# Reading a nanobody interface with Cas2

The target is the CRISPR-associated endoribonuclease Cas2 from Methylothermaceae, or possibly one domain of it. The site is mostly helical and rich in charge. It comprises Arg23, Arg26, Tyr27, Lys30, Ala46, Arg47, Glu50, Lys51, His53, Ala54, Ala55, Glu57, Arg58 and Val59, plus the loop residues Met1 and Leu3.

Target sequence: MSLHQKRPHLVCYDIADPGRLGRVHRYLKKTGLALQYSVFLLHVNARQLEKIHAALERVIDPVEDDIRIYPLPLQPQWESFGQPMWPETFVPQTLPLPPESGMVE

The binder is a 122-residue nanobody, numbered sequentially along its chain.

Starting sequence: QVQLVETGGGLVQAGGSLRLSCAASGNTSRIFMMGWYRQAPGKQRELVAAIFRLGRIVYADSVQGRFTISRDNAKNAVYLQMNSLTPEDTAVYFCNAEVLGSSPFDDSYEYWGQGTQVTVSS

Structure prediction before any mutation:
């Protein structure tokens, strides 16, 4: 069941108003890893992603603000240079998760 | 704040069809997901089908190709067309809605209907 399979996503945003910016930042900080000031890595399934999308839409100004969400492969490749900004053990993984526990498969 | 009313359950012979309806009333503007779960005697409640605000649809594998969820936004209603029914589909079917809180980032709320019995005889 794809509803339960978590996949990595990049959330990138540019928000014009300082108040809306702070609200979005605090929200995403609770749900994912900050990679850069306005870039977060989230590990979410389809239900979680839809909820995040709906919540962000209610906060942003569609004329002034921009949020983009990029789904990533289950095992994305990346390179890093300089001082690591996050623990090495925080790596997106292919999870053998069934969908919701006790459900489907 | 959201009330869900299911209709359309009943007794049907194997191979037959039923159509379930669920109407939502109350503060429906913040609904971001509606769907159907079912619970057979002695089993856990399981997802059958869900439809999200932006149109994504999810089905349980056991009903894929036989059941179809649809929505009428004007009526705040969802429907489950169930075809090719088997006795293993016998269960109480519950309508479910997930509703965003007043503030955008508050926790969401789940609402459930009372359930409607579907019985498939051989």
């Amino acid at each position: 069941m794809s509803l339960h399979q978590k996949r990595p996503h990049l959330v990138c945003y540019d928000i014009a108003d300082p108040g809306r910016l702070g609200r979005v930042h605090r929200y995403l900080k609770k749900t994912g890893l900050a990679l850069q000031y306005s870039v977060f890595l989230l590990h979410v399934n389809a239900r979680q992603l839809e909820k995040i999308h709906a919540a962000l839409e209610r906060v942003i100004d569609p004329v002034e603000d921009d949020i983009r969400i990029y789904p990533l492969p289950l095992q994305p490749q990346w390179e890093s240079f300089g001082q690591p900004m996050w623990p090495e053990t925080f790596v997106p993984q292919t999870l053998p998760l069934p969908p919701e526990s006790g459900m489907v498969e | 704040q959201v009330q869900l009313v299911e209709t359309g359950g009943g007794l049907v012979q194997a191979g037959g069809s039923l159509r379930l309806s669920c109407a939502a009333s109350g503060n429906t503007s913040r609904i971001f997901m509606m769907g159907w779960y079912r619970q057979a005697p002695g089993k856990q409640r399981e997802l059958v089908a869900a439809i999200f605000r932006l149109g994504r649809i999810v089905y349980a594998d056991s009903v894929q190709g036989r059941f179809t969820i649809s929505r009428d936004n004007a009526k705040n209603a969802v429907y489950l067309q169930m075809n090719s029914l088997t006795p293993e589909d016998t269960a109480v079917y519950f309508c479910n809605a997930e509703v965003l809180g007043s503030s955008p980032f508050d926790d969401s709320y789940e609402y459930w209907g009372q359930g409607t019995q579907v019985t498939v005889s051989s």

Every structure and outcome here is computed, not measured. Each design mutates the template, meaning the best binder so far, and is compared with it. The first template is the starting sequence, which has no reliable modelled position on Cas2.

## R56P/P104V/F105Y

Problem: Binder Arg56 in CDR2 becomes proline, while Pro104 and Phe105 in CDR3 become valine and tyrosine. None has known contacts. What happens?

Solution: Predicted binding is reduced, and the template stays. The design also lacks a dependable placement, so contacts cannot explain the loss.

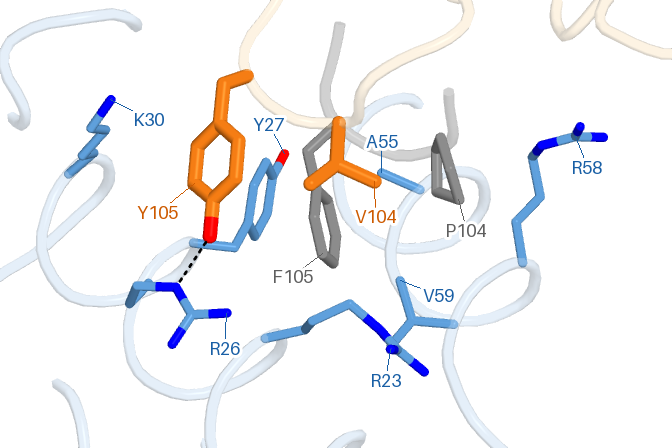
F105Y and P104V near target Tyr27, Lys30 and Val59, with old side chains gray, new ones orange and target residues blue. Each close-up shows one of several predicted models, with close polar atoms joined by dashes; a bond that most other predictions lack is treated as absent in the text.

## F52Y/S108K/E110L

Problem: Binder Phe52 in CDR2 gains a hydroxyl, and CDR3 becomes more positive at Ser108 and Glu110. Their partners are unknown. Does this help?

Solution: The mutations are predicted to destabilize the complex and are dropped. With the docking still uncertain, none can be singled out.

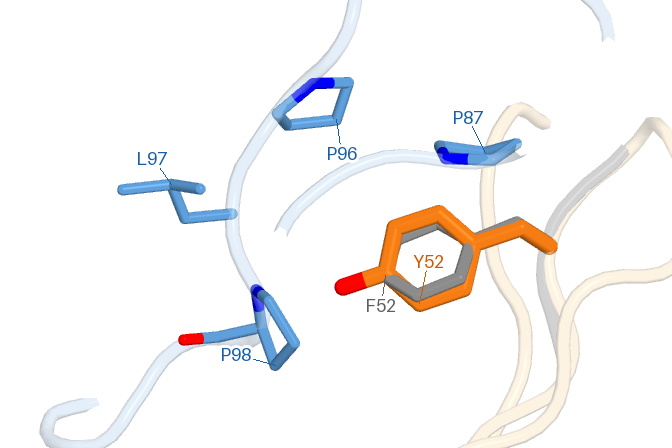
F52Y near target Pro87, Pro96, Leu97 and Pro98, with the old binder laid onto the new pose.

## F105T

Problem: Binder Phe105, with no established contacts, shrinks to a small, polar threonine. What follows?

Solution: Predicted binding falls, so phenylalanine stays. The ring may offer useful surface, but neither version docks reliably enough to tell.

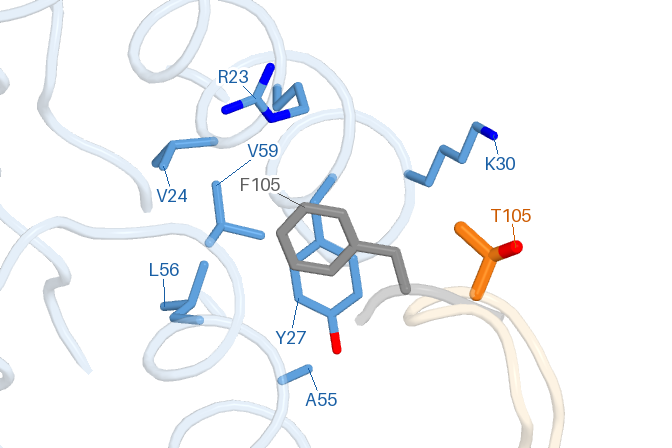
F105T near target Arg23, Tyr27, Lys30 and Val59.

## L54Y/P104I

Problem: Binder Leu54 in CDR2 becomes tyrosine, and Pro104 in CDR3 becomes isoleucine. Neither old residue has a defined partner. How does the pair fare?

Solution: Predicted binding is improved, and this becomes the template, now with a credible placement. Binder Tyr54 lies against target His53, Ala54 and Glu57, and hydrogen-bonds to Glu57. Binder Ile104 nestles among target Tyr27, Ala55, Arg58 and Val59.

A ring with a hydroxyl plausibly suits the partly polar first patch, and a branched hydrocarbon the greasier second one. Their contributions cannot be separated.

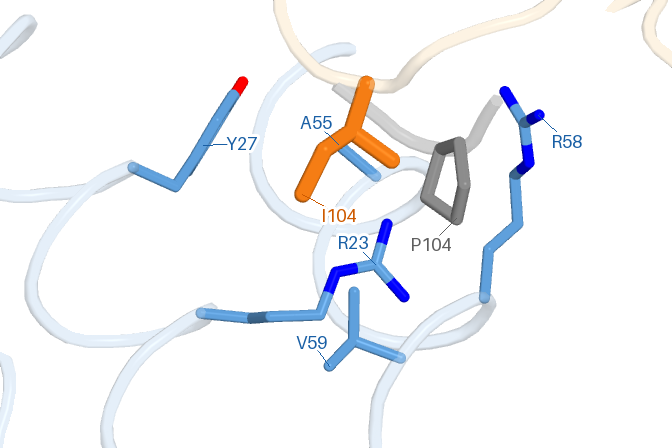
P104I near target Tyr27, Ala55, Arg58 and Val59.

## V58Y

Problem: Binder Val58 in CDR2 touches target Leu3. What does a larger tyrosine do here?

Solution: Predicted binding is essentially unchanged, and the template stays. Tyrosine keeps Leu3 and also reaches target Met1 and Ala46. These contacts may be too peripheral to matter much.

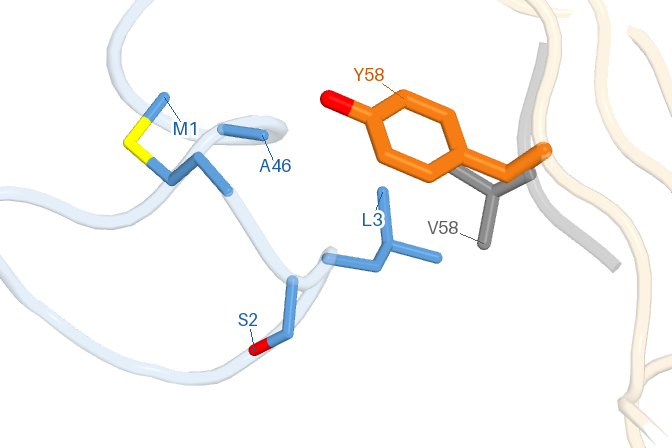
V58Y near target Met1, Ser2, Leu3 and Ala46.

## F105L/D107N

Problem: In CDR3, binder Phe105 rests against target Arg26, Tyr27 and Lys30, while Asp107 grazes target Lys51. What if they become leucine and asparagine?

Solution: The pair is predicted to destabilize the complex greatly and is discarded. The binder loses its defined placement. Leucine may be a poor substitute for a flat ring among aromatic and cationic side chains, but removing a negative charge near Lys51 could also contribute.

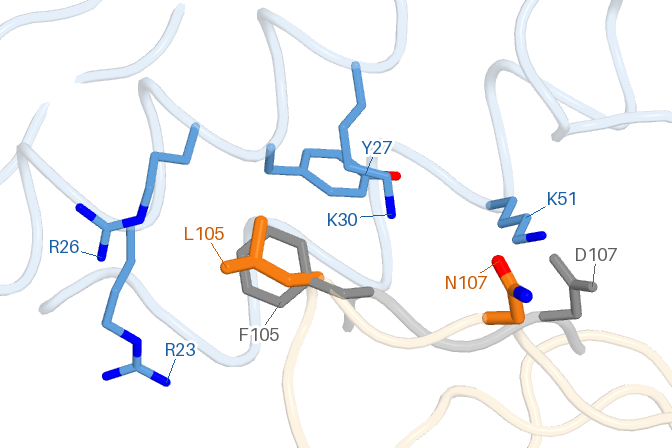
F105L and D107N near target Arg26, Tyr27, Lys30 and Lys51.

## S103T

Problem: Binder Ser103 in CDR3 only brushes target Arg58. Does adding a methyl group matter?

Solution: Predicted binding stays about level, so serine is retained. Threonine makes the same glancing contact, which suggests that the methyl finds little to bury itself against.

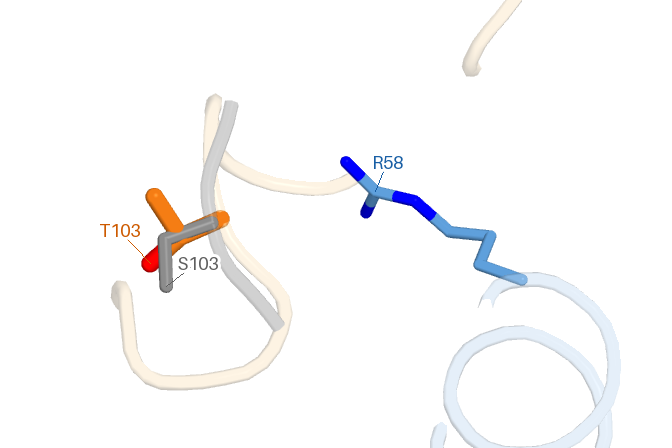
S103T beside target Arg58.

## F52H

Problem: Binder Phe52 contacts target Leu3, Arg47 and Glu50. How does histidine compare?

Solution: Predicted binding drops sharply, and phenylalanine stays. The docking becomes uncertain. Histidine is aromatic but smaller and more polar, so it probably fits less well against Leu3 and the hydrocarbon stems of the charged residues.

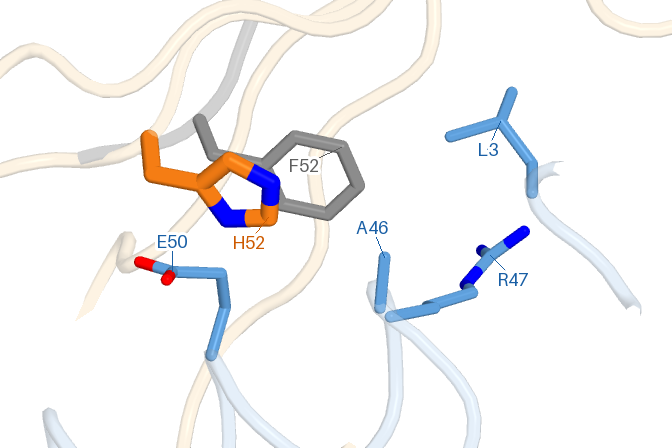
F52H near target Leu3, Ala46, Arg47 and Glu50.

## F32W

Problem: Binder Phe32 in CDR1 sits against target Glu50 and Lys51. What does tryptophan change?

Solution: This mutation is predicted to stabilize the complex and enters the template. Trp32 keeps both partners and adds target Arg47. Elsewhere, binder Leu100 gains target Arg58, while binder Leu47 leaves target Leu3.

The broader ring probably covers more of the helix. Charged side chains have long carbon stems, so even a charged surface can accommodate a large aromatic group.

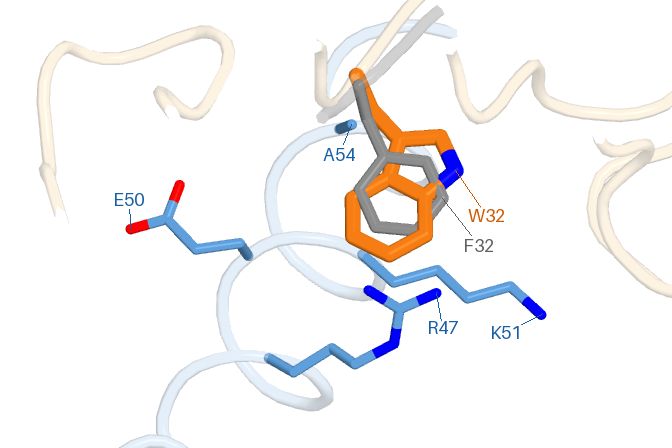
F32W near target Arg47, Glu50, Lys51 and Ala54.

## E98V

Problem: Binder Glu98 in CDR3 lies against target Arg47 and forms a salt bridge with it. What is the effect of valine?

Solution: Predicted binding is greatly reduced, and glutamate remains. No reliable placement survives. Valine is short and uncharged, so the likely cause is that Arg47 loses its charge partner.

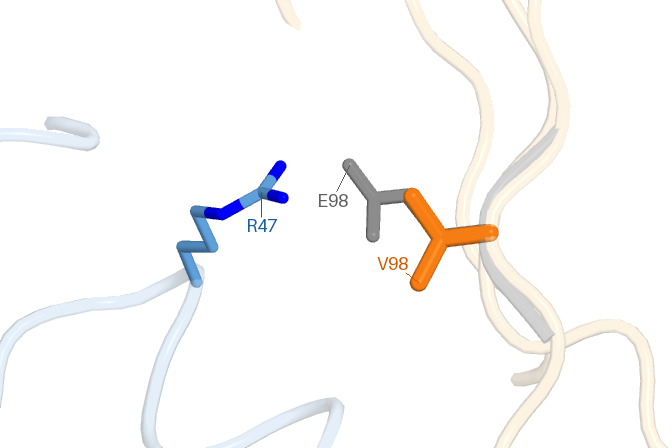
E98V beside target Arg47, with the variant laid onto the earlier design's pose.

## W32F/I104G

Problem: Binder Trp32, which touches target Arg47, Glu50 and Lys51, reverts to phenylalanine. Binder Ile104, which touches target Tyr27, Ala55, Arg58 and Val59, becomes glycine. What results?

Solution: The predicted complex is strongly destabilized, and both mutations are dropped. The binder no longer docks convincingly. An earlier template did dock with Phe32, so suspicion falls mainly on glycine, which would vacate a hydrophobic patch and loosen CDR3.

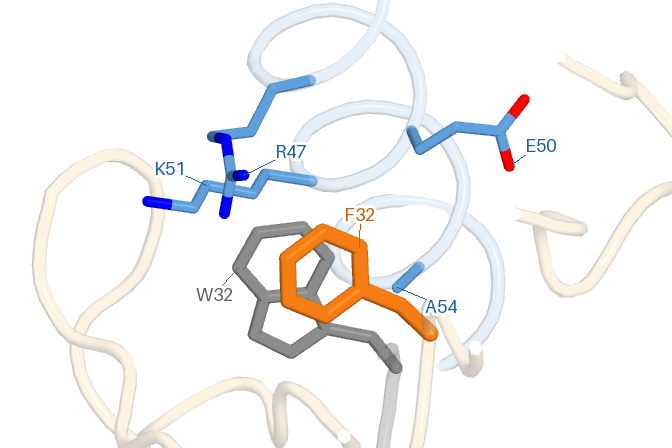
W32F near target Arg47, Glu50, Lys51 and Ala54.

## R30D/M33F

Problem: In CDR1, binder Arg30 presses against the like-charged target Arg58, and Met33 makes slight contact with target Arg47. How do aspartate and phenylalanine fare there?

Solution: Predicted binding is reduced, so the template stands. Yet binder Asp30 forms a salt bridge with Arg58, and Phe33 makes fuller contact with Arg47. These contacts do not explain the loss. The rigid ring might crowd its neighbours, but neither mutation is tested alone.

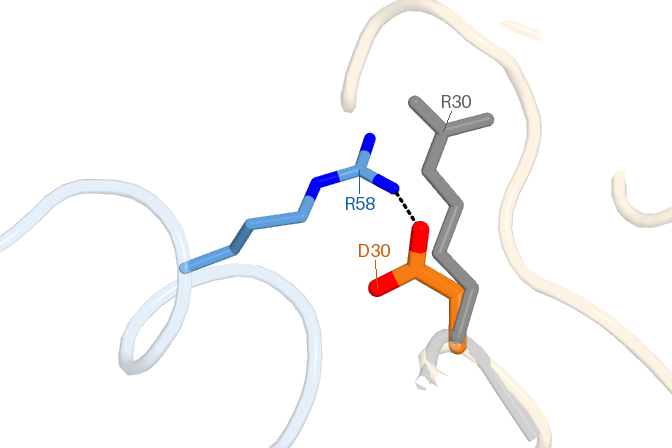
R30D beside target Arg58.

## F105T/S108N

Problem: Binder Phe105 lies against target Arg26, Tyr27 and Lys30, and its backbone hydrogen-bonds to Lys30. Binder Ser108 skims target Lys51. What do threonine and asparagine do in their places?

Solution: A large fall in predicted binding rules this design out, and its placement is uncertain. Losing the ring is the likelier cause, since F105T alone also lowers predicted binding in the starting sequence. S108N may contribute too.

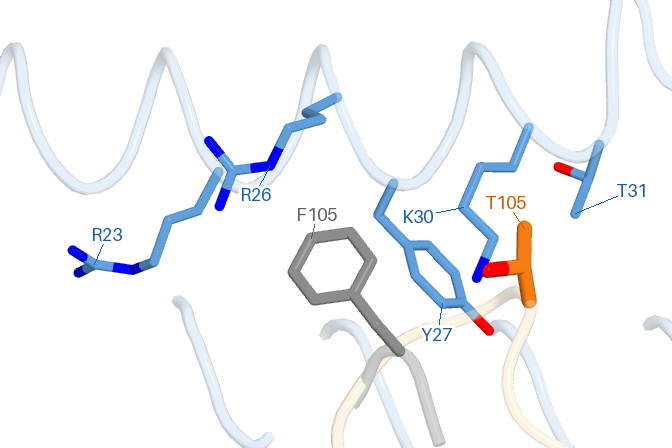
F105T near target Arg26, Tyr27 and Lys30, with the variant laid onto the earlier design's pose.

## R30D/V58Y/S102P

Problem: Binder Arg30 meets the like charge of target Arg58, which binder Ser102 in CDR3 touches lightly. Binder Val58 contacts target Leu3. What happens with Asp30, Tyr58 and Pro102 together?

Solution: The trio is predicted to stabilize the complex and becomes the template. Binder Asp30 forms a salt bridge with target Arg58, and the Pro102 backbone hydrogen-bonds to the same arginine. Binder Tyr58 keeps target Leu3, while Leu100 trades target Lys51 for Ala55.

V58Y alone makes little difference, which points toward the other two mutations. Aspartate may turn repulsion into attraction, and proline may hold the loop in a suitable shape, but neither is isolated. The result also suggests that M33F hampers the earlier R30D design.

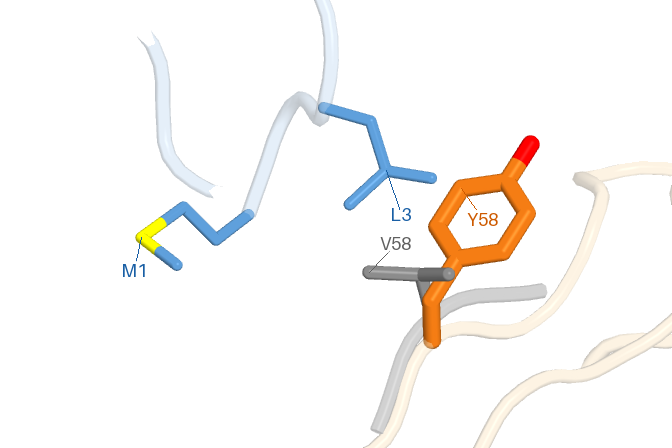
V58Y near target Met1 and Leu3.

## F52I

Problem: Binder Phe52 now touches target Leu3 and Glu50. How does isoleucine, also hydrophobic, compare?

Solution: Predicted binding is much reduced, and the template is kept. Ile52 retains only Glu50. Binder Leu47 gains target Leu3, and binder Tyr58 gains target Ala46 and a hydrogen bond to Glu50.

However, the salt bridge from binder Asp30 to target Arg58 breaks, and binder Arg56 and Leu100 lose target Ala46 and Ala55, respectively. The smaller, branched side chain seems to let the whole interface shift.

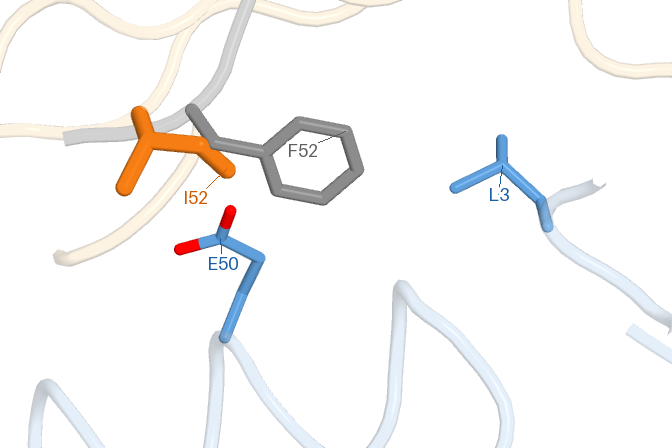
F52I near target Leu3 and Glu50.

## F52L

Problem: Binder Phe52, still against target Leu3 and Glu50, becomes leucine, which branches farther from the backbone. What is the outcome?

Solution: This too is predicted to destabilize the complex greatly, so Phe52 stays. Leucine keeps both partners, and binder Tyr58 gains target Ala46. But binder Trp32 loses target Ala54, and binder Arg56 loses target Ala46 and Glu50.

Together with the histidine and isoleucine results, this suggests that a flat, nonpolar ring helps seat the neighbouring residues.

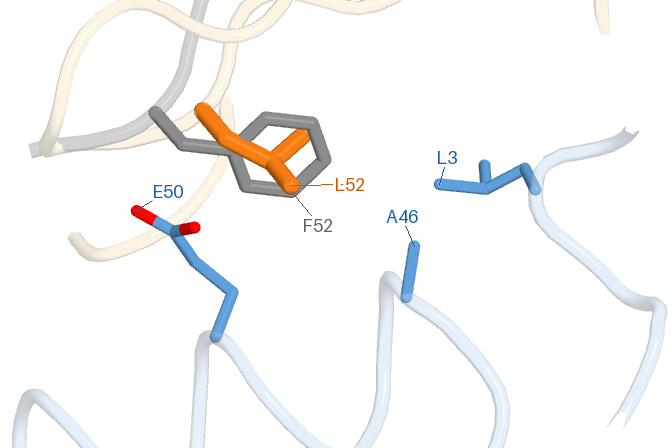
F52L near target Leu3, Ala46 and Glu50.

## Y109I

Problem: Binder Tyr109 in CDR3 has no persistent contact with Cas2. What does isoleucine do there?

Solution: Predicted binding is improved, and the mutation is kept. Ile109 makes no lasting target contact either, so contacts do not explain the gain. An indirect effect on the shape of CDR3 is possible.

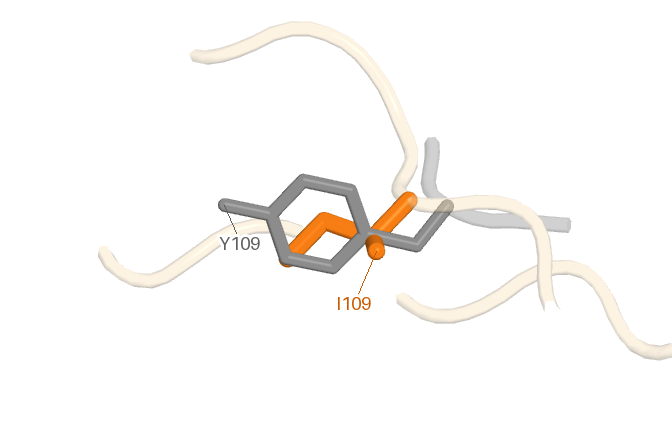
Y109I, with no target residue close enough to be drawn.

## What Cas2 wants from a binder

The best design carries R30D/F32W/L54Y/V58Y/S102P/P104I/Y109I. Its predicted binding is greatly improved over the start, and its interface is modelled with confidence.

Final sequence: QVQLVETGGGLVQAGGSLRLSCAASGNTSDIWMMGWYRQAPGKQRELVAAIFRYGRIYYADSVQGRFTISRDNAKNAVYLQMNSLTPEDTAVYFCNAEVLGPSIFDDSIEYWGQGTQVTVSS

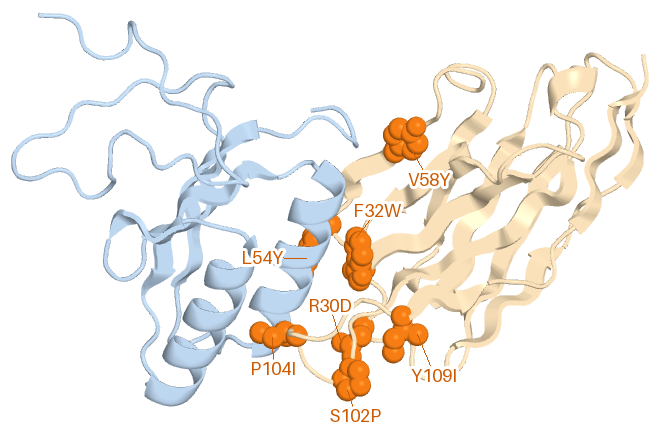
The whole final complex, with the target pale blue, the binder pale orange and side chains that differ from the start as orange spheres.

The predictions favor aromatic rings laid across this charged surface. Binder Trp32 covers target Arg47, Glu50, Lys51 and Ala54, and binder Phe52 meets target Leu3, Arg47 and Glu50. Binder Phe105 rests against target Arg26, Tyr27 and Lys30, while binder Tyr54 hydrogen-bonds to target Glu57. Aliphatic side chains cover the more hydrophobic stretch, with binder Leu100 and Ile104 flanking target Ala55.

They also favor complementary charges: binder Glu98 with target Arg47, binder Asp30 with target Arg58, and binder Arg56 with target Glu50. Of these, only Glu98 is tested alone. Target Arg58 also hydrogen-bonds to the backbone of binder Gly101 and Pro102. Binder positions 58 and 103 tolerate the substitutions tried, and position 109 prefers isoleucine to tyrosine for reasons that remain unclear.

The predictions argue against replacing binder Phe52 or removing the charge of Glu98. Less directly, they disfavor smaller residues at Phe105, glycine at 104 and phenylalanine at 33. Added contacts alone do not ensure better predicted binding, so each mutation should be judged by its effect on the whole interface.